An antibody faces an awkward chemical problem on this PadR family transcriptional regulator from Chryseolinea soli. Acidic and basic side chains share the site with aromatic rings, spread over loops, strands and helices, so a charge that suits one neighbor may repel the next. No binder described here was made or tested, and all structures and outcomes are computed predictions.

The target sequence: MKGYIGEFEELVLLTIASLGEDAYGVSIKEDIEKRSDRSISIGALHSTITRLEEKGLIKSWLGEPTQERGGRRKRFFEITHQGKLSLHHIKDLRDELWKLSRTALSLAK

The starting Fv, numbered sequentially along each chain: VH: EVQLVESGGGLVQPGGSLRLSCAASEFTLSSYGMSWVRQAPGKGLEWVSVIRRYGNTSYADSVKGRFTISRDNSKNTLYLQMNSLRAEDTGVYYCARIDRFSEDYWGQGTLVTVSS VL: DIQMTQSPSSLSASVGDRVTITCQASQDIGRSLNWYQQKPGKAPKLLIFDGSTLQTGVPSRFSASGSGTDFTFTISSLQPEDIATYYCHQYYHGRRTFGQGTRLEIK

Structure prediction before any mutation:
Amino acid sequence: MKGYIGEFEELVLLTIASLGEDAYGVSIKEDIEKRSDRSISIGALHSTITRLEEKGLIKSWLGEPTQERGGRRKRFFEITHQGKLSLHHIKDLRDELWKLSRTALSLAK
Amino acid sequence: EVQLVESGGGLVQPGGSLRLSCAASEFTLSSYGMSWVRQAPGKGLEWVSVIRRYGNTSYADSVKGRFTISRDNSKNTLYLQMNSLRAEDTGVYYCARIDRFSEDYWGQGTLVTVSS
Amino acid sequence: DIQMTQSPSSLSASVGDRVTITCQASQDIGRSLNWYQQKPGKAPKLLIFDGSTLQTGVPSRFSASGSGTDFTFTISSLQPEDIATYYCHQYYHGRRTFGQGTRLEIK
Repeated sequence: MKGYIGEFEELVLLTIASLGEDAYGVSIKEDIEKRSDRSISIGALHSTITRLEEKGLIKSWLGEPTQERGGRRKRFFEITHQGKLSLHHIKDLRDELWKLSRTALSLAK
Repeated sequence: EVQLVESGGGLVQPGGSLRLSCAASEFTLSSYGMSWVRQAPGKGLEWVSVIRRYGNTSYADSVKGRFTISRDNSKNTLYLQMNSLRAEDTGVYYCARIDRFSEDYWGQGTLVTVSS
Repeated sequence: DIQMTQSPSSLSASVGDRVTITCQASQDIGRSLNWYQQKPGKAPKLLIFDGSTLQTGVPSRFSASGSGTDFTFTISSLQPEDIATYYCHQYYHGRRTFGQGTRLEIK
């Protein structure tokens, strides 16, 4: 039932998975902007992360305080098992549709 | 091929300071996490510090507040500033590259001896 | 910090023997575990990452398995060049902790 996620939610979720232990607000934003050539607002990213947490697709943990952050702890994210299942479902559906659409989507003339 | 070369080790008295350097070649240092790992004579490996790809740092409790990991991307070099050195800081210090999760390339190490 | 306990601390075996080293984490770390080999006087070398994946160029006689808290590293047929100390290493939630090491010697 709760299997659907939007395009940007999927992008953020994949990015969190790819960053491993280095997934936090700044790193997620920078990585997406470098890979996709998109400009992303902090507000849009924060809202998306909140929705992913509410859906149980990611969870968070607090890193150690650093002097770079005035002693504040950085909040890190990691993908959950449910998050992994959601990504696999989306991928499998897309893979199936690409196979069925091979002729129609061919760029050869 | 990927190479990491540590330097800056030596003999220092307790309370003194040293700065270790790790020169990286054949890869862009800022594209990876980097760590310092030390080994006391005859003992096992001990993680010291990490700087992650996007700049987040962490330290072992035994060195927190005394050691600072940093990097200079223009020189492709990792640093470890070690202050308030103690006898238990004696050991070989390795720098290592982290490919997402794992130290996949290591330097040969530089010896630090803290002794009066 | 997550404590990593290796067993045994040292071990002697003959060429051709099957060697098994275990590592136990003080909490569930999933598959966030690496295995390293350190030969005398040399820097450590990554053998296995992500719990069981063999690093490129590492001989297939090396293998590992496990998840959660209990992990096993195996050399299926010990060779003379495998004299080394072996370390497990966890990286769960950004802290990086080594086991105390297992020294392997040839009889």

At the start, CDR-H2 of VH lay against the target around Asp22 and Tyr24, while CDR-L3 of VL reached Glu21, Trp61, Glu64 and Glu78. Each variant was built on the running best and compared with it. Below, binder residues carry VH or VL; unprefixed residues are the target's.

VH p.Gly55Ile replaced a CDR-H2 glycine that grazed Tyr24. In the model, the change seemed to hurt badly. No reliable pose emerged, but this loop may need glycine's backbone freedom or lack room for a branched side chain.

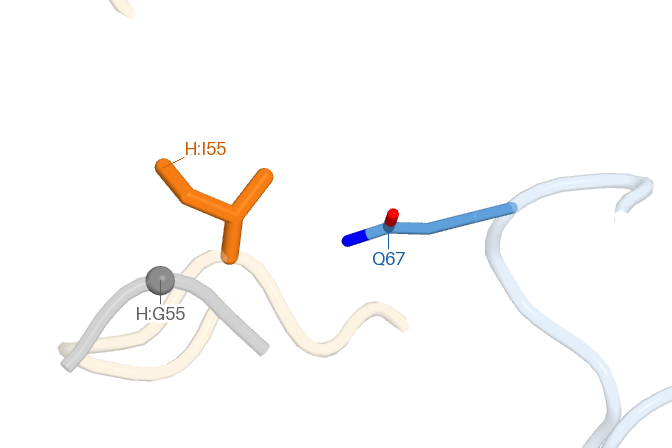
VH p.Gly55Ile near Gln67, with the old side chain gray, the new one orange and target residues blue. Throughout, dashed lines are the polar contacts of just the one model drawn; only those that persist from model to model count as bonds in the text.

VH p.Arg100Asp reversed a CDR-H3 charge that only brushed Ser18. Predicted binding worsened sharply, and the complex could not be modelled with confidence. So faint a contact explains little, though a new carboxylate may have been unwelcome near the acidic Glu21 and Asp22.

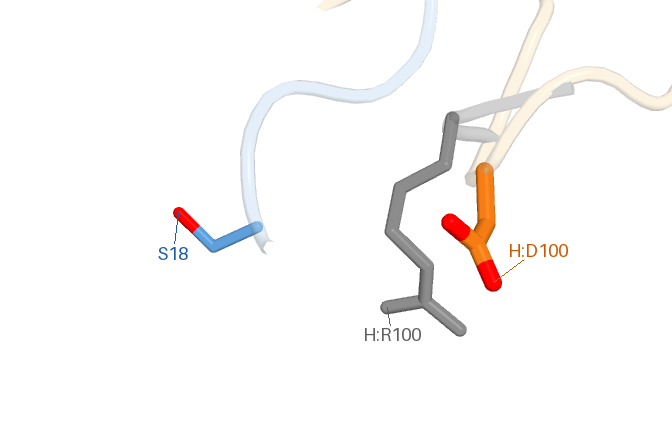
VH p.Arg100Asp beside Ser18, with the variant laid onto the earlier pose.

VL p.Gly94Ala added a methyl group in CDR-L3, where the glycine backbone hydrogen-bonded to Glu21. On this prediction, it would make binding much weaker. There was no trustworthy pose to inspect; such a cost for so small an addition suggests tight space or a backbone shape that favors glycine.

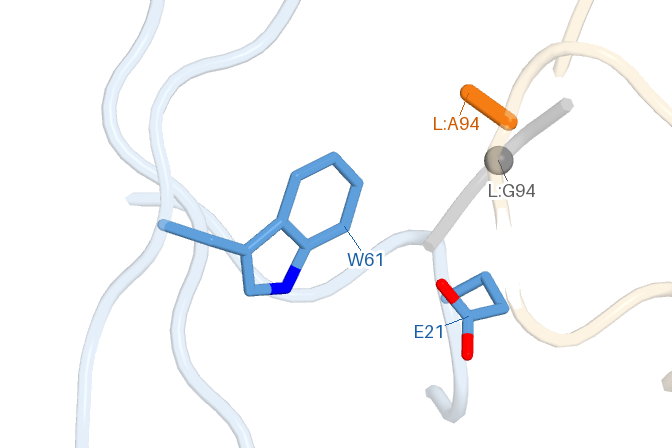
VL p.Gly94Ala near Glu21 and Trp61, with the variant laid onto the earlier pose.

VH p.Arg52Asn/p.Thr57Tyr changed an arginine resting on Asp22 and a threonine skimming Thr66 and Glu68. Checked in silico, the pair looked like a major downgrade, with no dependable pose. Losing a positive charge beside an acidic loop is a plausible cause, but so is the added tyrosine bulk.

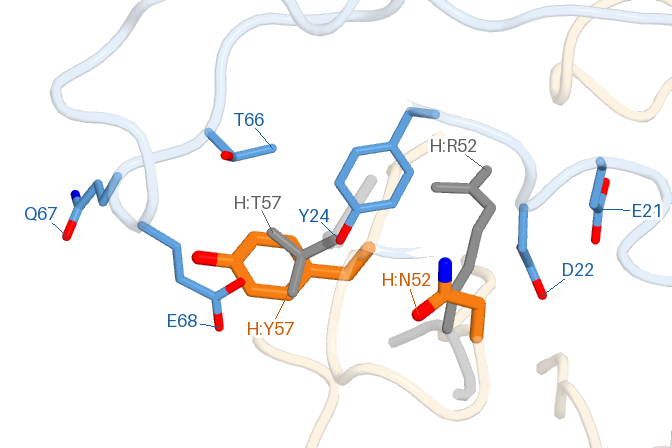
VH p.Arg52Asn/p.Thr57Tyr with Glu21, Asp22, Thr66 and Glu68.

VH p.Tyr54His altered a well-connected residue. The tyrosine lay against Leu19, Ser27, Glu30 and Asp31, hydrogen-bonded to Asp31, and made backbone hydrogen bonds with Asp22 and Tyr24. The change seemed to hurt predicted binding. The pose was uncertain, but histidine's smaller ring probably could not cover the same surface.

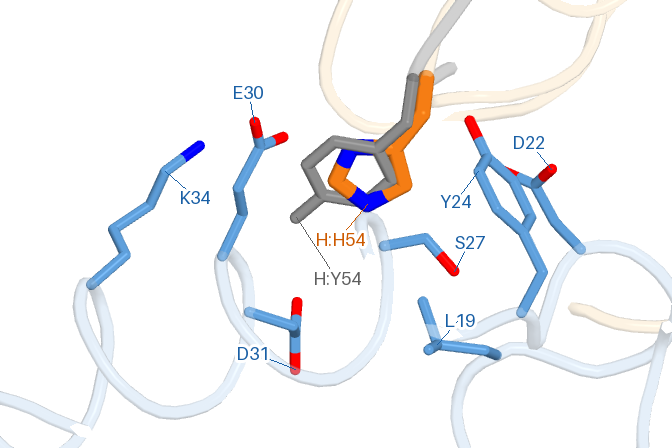
VH p.Tyr54His among Leu19, Asp22, Tyr24, Ser27 and Asp31.

VH p.Asn56Tyr/p.Phe101Thr replaced an asparagine that hydrogen-bonded to Lys74 and touched Tyr24 and Phe76, along with a phenylalanine lying on Gly20. Predicted binding held about level. The new tyrosine met Thr66, Lys74 and Phe76 and hydrogen-bonded to the Glu64 backbone, while the threonine found no lasting partner. A gain may have cancelled a loss, and the starting design remained the running best.

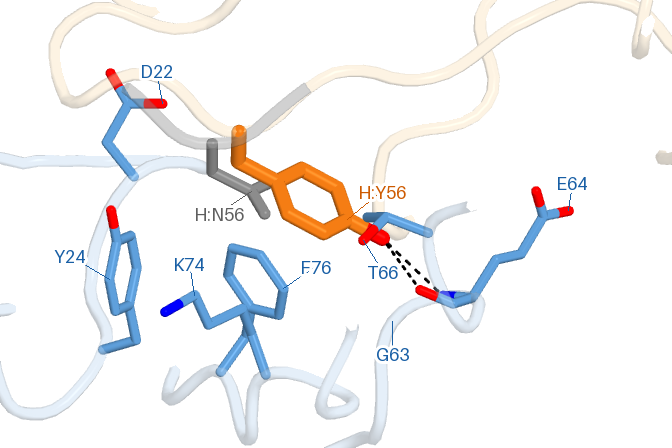
VH p.Asn56Tyr with Glu64, Thr66, Lys74 and Phe76.

VL p.Tyr91Arg put a positive charge in CDR-L3, where the tyrosine had scarcely reached Glu21. On this prediction, it would make binding stronger, and it was carried forward. The arginine formed a salt bridge with Glu78, probably the main benefit, as a long basic side chain replaced an underused ring. VH Arg100 also gained contacts with Gly20 and Glu21, while VH Tyr54 shifted its packing toward Asp22.

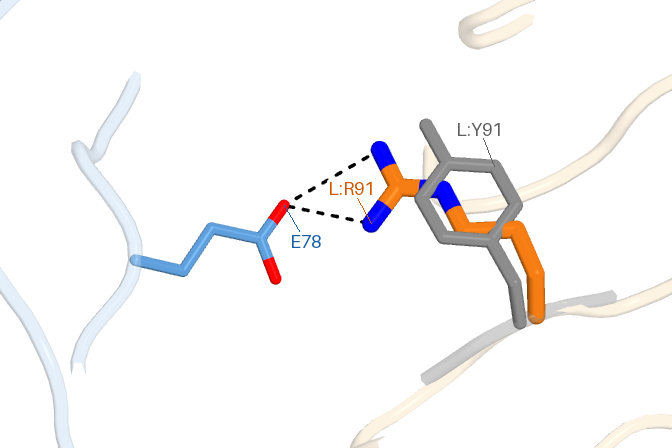
VL p.Tyr91Arg beside Glu78, with the old binder laid onto the new pose.

VL p.Gly30Asp placed an acid at a CDR-L1 position with no persistent target contact. Checked in silico, it looked like an upgrade and joined the running best. The aspartate formed a salt bridge with Lys59. That pairing apparently outweighed the loss of the bridge between VH Arg53 and Asp31, though the same arginine's unfavorable approach to Arg35 also disappeared.

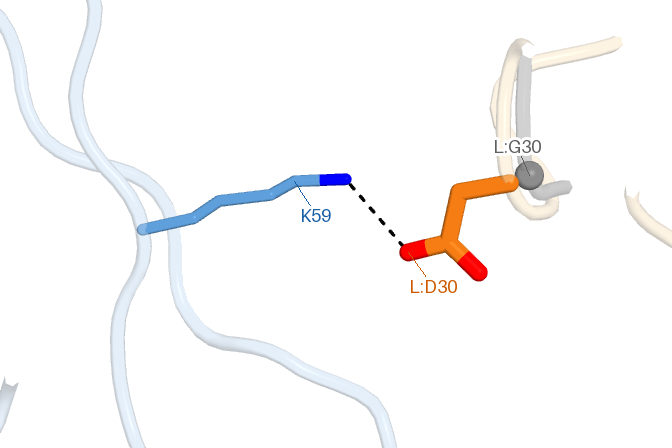
VL p.Gly30Asp beside Lys59.

VH p.Asn56Asp/VL p.Arg31His changed an asparagine now only skirting Thr66 and Phe76, and an arginine that lay on His81 and hydrogen-bonded to it. The changes seemed to do little to predicted binding and were not kept. The aspartate touched Phe76, and the histidine stayed against His81 without the hydrogen bond. Neither made a new salt bridge, and small effects may have offset each other.

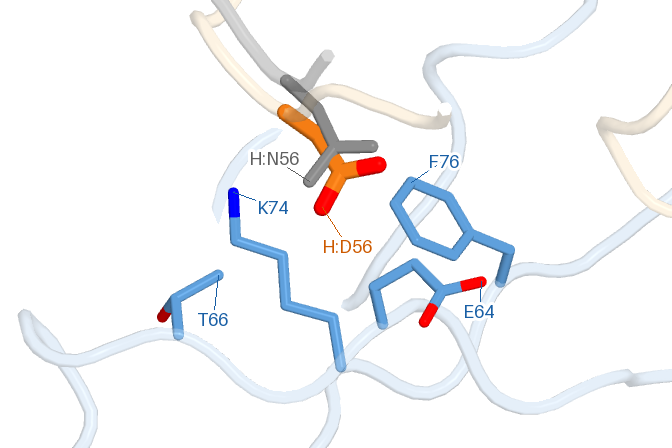
VH p.Asn56Asp with Glu64, Thr66, Lys74 and Phe76.

VL p.Ser32Asp/p.His93Lys replaced a serine at the fringe of Lys59 and Glu78, and a histidine that sat on Trp61 with a backbone hydrogen bond to it. Predicted binding improved, and both mutations were carried forward. The aspartate gave Lys59 another salt bridge, despite lying near the like-charged Glu78. The lysine kept the Trp61 contacts and also lay along Lys59, perhaps through its hydrocarbon stem. Either mutation could have supplied the gain.

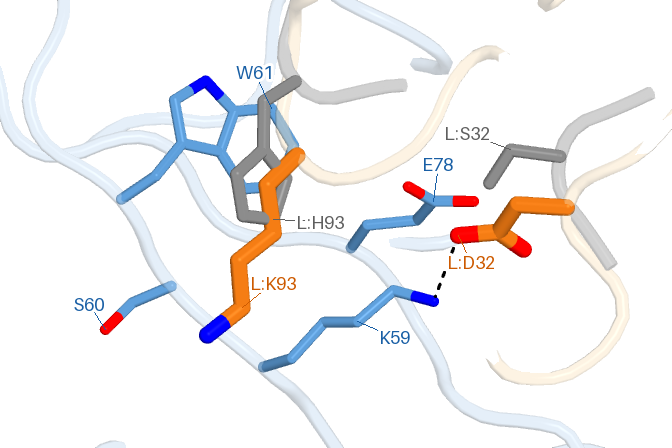
VL p.Ser32Asp/p.His93Lys with Lys59, Trp61 and Glu78.

VH p.Arg52Asn/VL p.Lys93Trp exchanged an arginine now resting on Glu21 and the lysine spanning Lys59 and Trp61. On this prediction, the pair would make binding far weaker. The asparagine hardly reached Glu21 or Asp22, and the tryptophan retained only packing on Trp61. VH Tyr54 also lost its Leu19 contact and its backbone bond to Asp22. The arginine's removal was again suspect, but was not isolated.

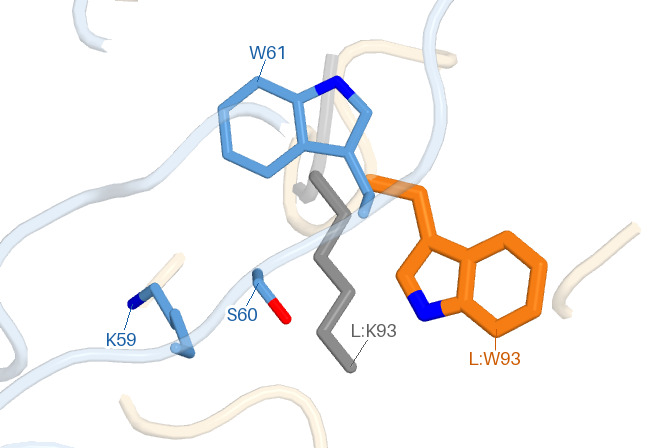
VL p.Lys93Trp with Lys59, Ser60 and Trp61.

VH p.Asn56Trp/VL p.Asp30Gln replaced an asparagine that was hydrogen-bonded to Lys74 and touching Phe76, plus an aspartate bridging to Lys59. Checked in silico, it looked like a wash and was set aside. The tryptophan spread across Gly63, Thr66, Arg69, Lys74 and Phe76, while the glutamine held Lys59 through packing and a hydrogen bond. The extra surface may simply have paid for the lost charge pair.

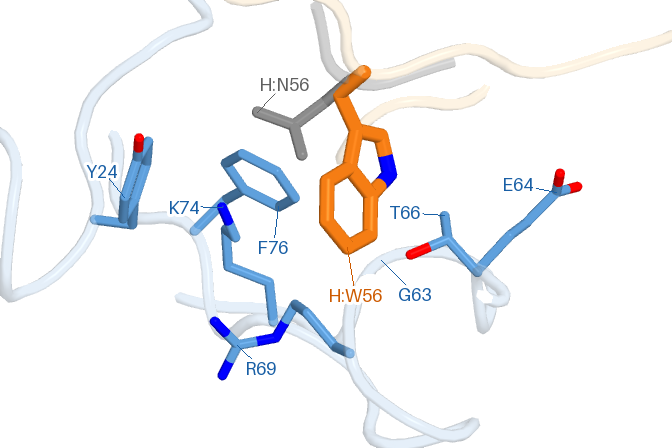
VH p.Asn56Trp with Gly63, Thr66, Arg69, Lys74 and Phe76.

VH p.Arg52Leu/VL p.Gly94Arg changed the arginine on Glu21 and a glycine now just brushing Trp61. The changes seemed to hurt predicted binding severely. Yet the leucine still touched Glu21, and the new arginine hydrogen-bonded to the Glu21 backbone and lay on Trp61 and Phe76. These contacts do not explain the drop; a lost charge, a strained loop or both might.

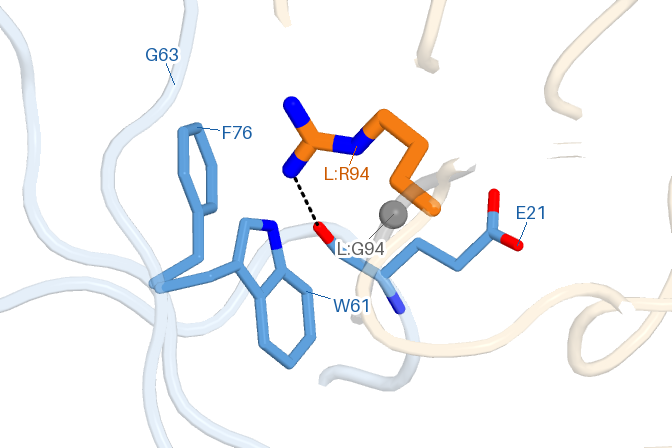
VL p.Gly94Arg with Glu21, Trp61 and Phe76.

VH p.Tyr54His was tried on the updated running best, where the tyrosine touched Leu19, Asp22 and Ser27 and made a backbone hydrogen bond to Asp22. Predicted binding worsened. Histidine kept that bond and lay against Asp22 and Tyr24, but missed Leu19 and Ser27, suggesting that the ring's reach mattered.

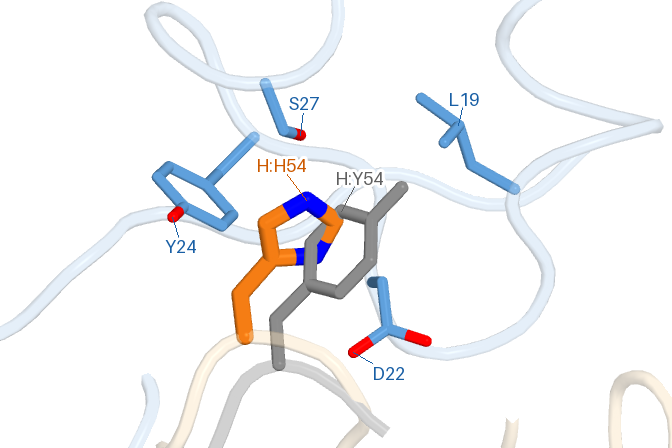
VH p.Tyr54His with Leu19, Asp22, Tyr24 and Ser27.

VH p.Tyr59Lys/VL p.Arg31His replaced a tyrosine with a backbone hydrogen bond to Glu64, and the arginine that lay on His81 and hydrogen-bonded to it. On this prediction, the pair would make binding stronger, and both were kept. The lysine preserved the backbone bond, and the histidine kept only the packing on His81, so the contacts do not account for the gain. A positive charge near Glu64 may have helped, but no salt bridge appeared, and neither mutation was tested alone.

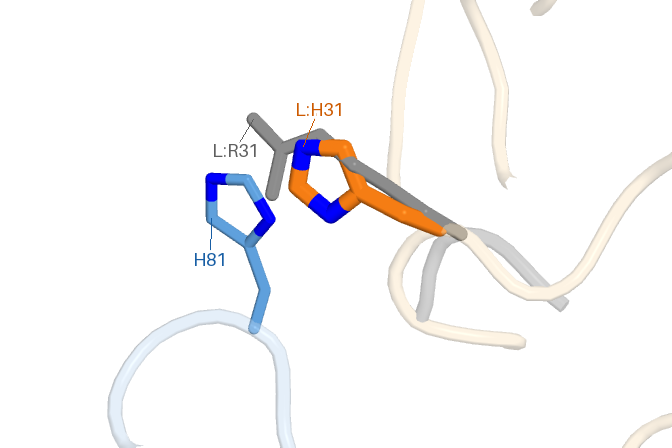
VL p.Arg31His beside His81.

VH p.Tyr54His was then made in this background, where the tyrosine covered Leu19, Asp22, Tyr24 and Ser27 and kept its backbone bond to Asp22. Checked in silico, it looked like a downgrade. Histidine again held Asp22 and Tyr24 while losing Leu19 and Ser27, and VH Lys59 lost its bond to Glu64. The shorter ring was the likely problem once more.

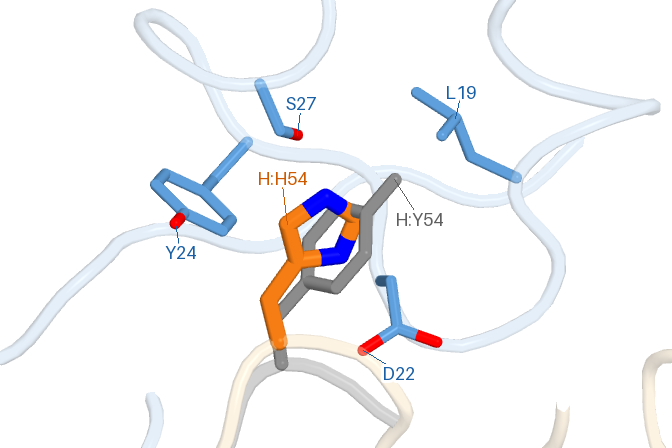
VH p.Tyr54His alongside Leu19, Asp22, Tyr24 and Ser27.

The best design overall carried VH p.Tyr59Lys and VL p.Gly30Asp/p.Arg31His/p.Ser32Asp/p.Tyr91Arg/p.His93Lys. It was predicted to bind far better than the start, with a confidently modelled interface.

Its sequence: VH: EVQLVESGGGLVQPGGSLRLSCAASEFTLSSYGMSWVRQAPGKGLEWVSVIRRYGNTSKADSVKGRFTISRDNSKNTLYLQMNSLRAEDTGVYYCARIDRFSEDYWGQGTLVTVSS VL: DIQMTQSPSSLSASVGDRVTITCQASQDIDHDLNWYQQKPGKAPKLLIFDGSTLQTGVPSRFSASGSGTDFTFTISSLQPEDIATYYCHQRYKGRRTFGQGTRLEIK

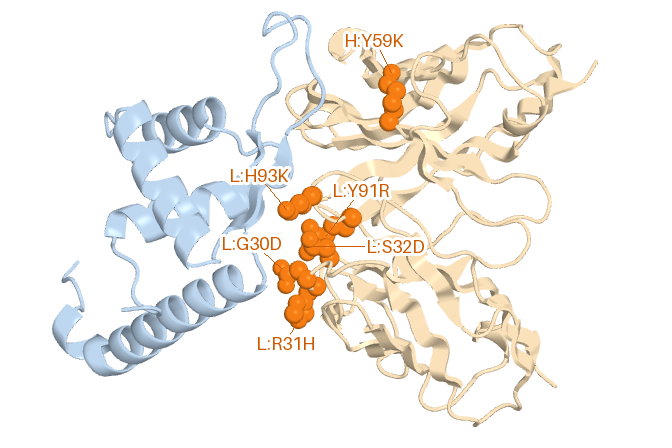
The whole final complex, with the target pale blue, the binder pale orange and side chains that differ from the start as orange spheres.

On this target, the predictions favor charges matched to individual partners. The clearest cases were arginine at VL 91 for Glu78 and aspartate at VL 30 for Lys59, each beneficial as a single mutation. In the final model, VL Asp32 also paired with Lys59, VL Asp50 with Lys84, and VH Arg52 and VL Arg96 with Glu21. The matching was imperfect, since VL Asp32 sat near Glu78 and VL Arg91 near Lys84.

For packing, the predictions favor tyrosine over histidine at VH 54, reaching Leu19 and Ser27, supported by VL Lys93 along Trp61 and VH Phe101 against Gly20, Glu21 and Glu78. VH 56 appeared tolerant, though none of the paired variants that changed it came out ahead. They argue against replacing the glycines at VH 55 and VL 94, and against an acid at VH 100. They also favor keeping VH Arg52: every variant lacking it fared far worse, although each carried a second mutation.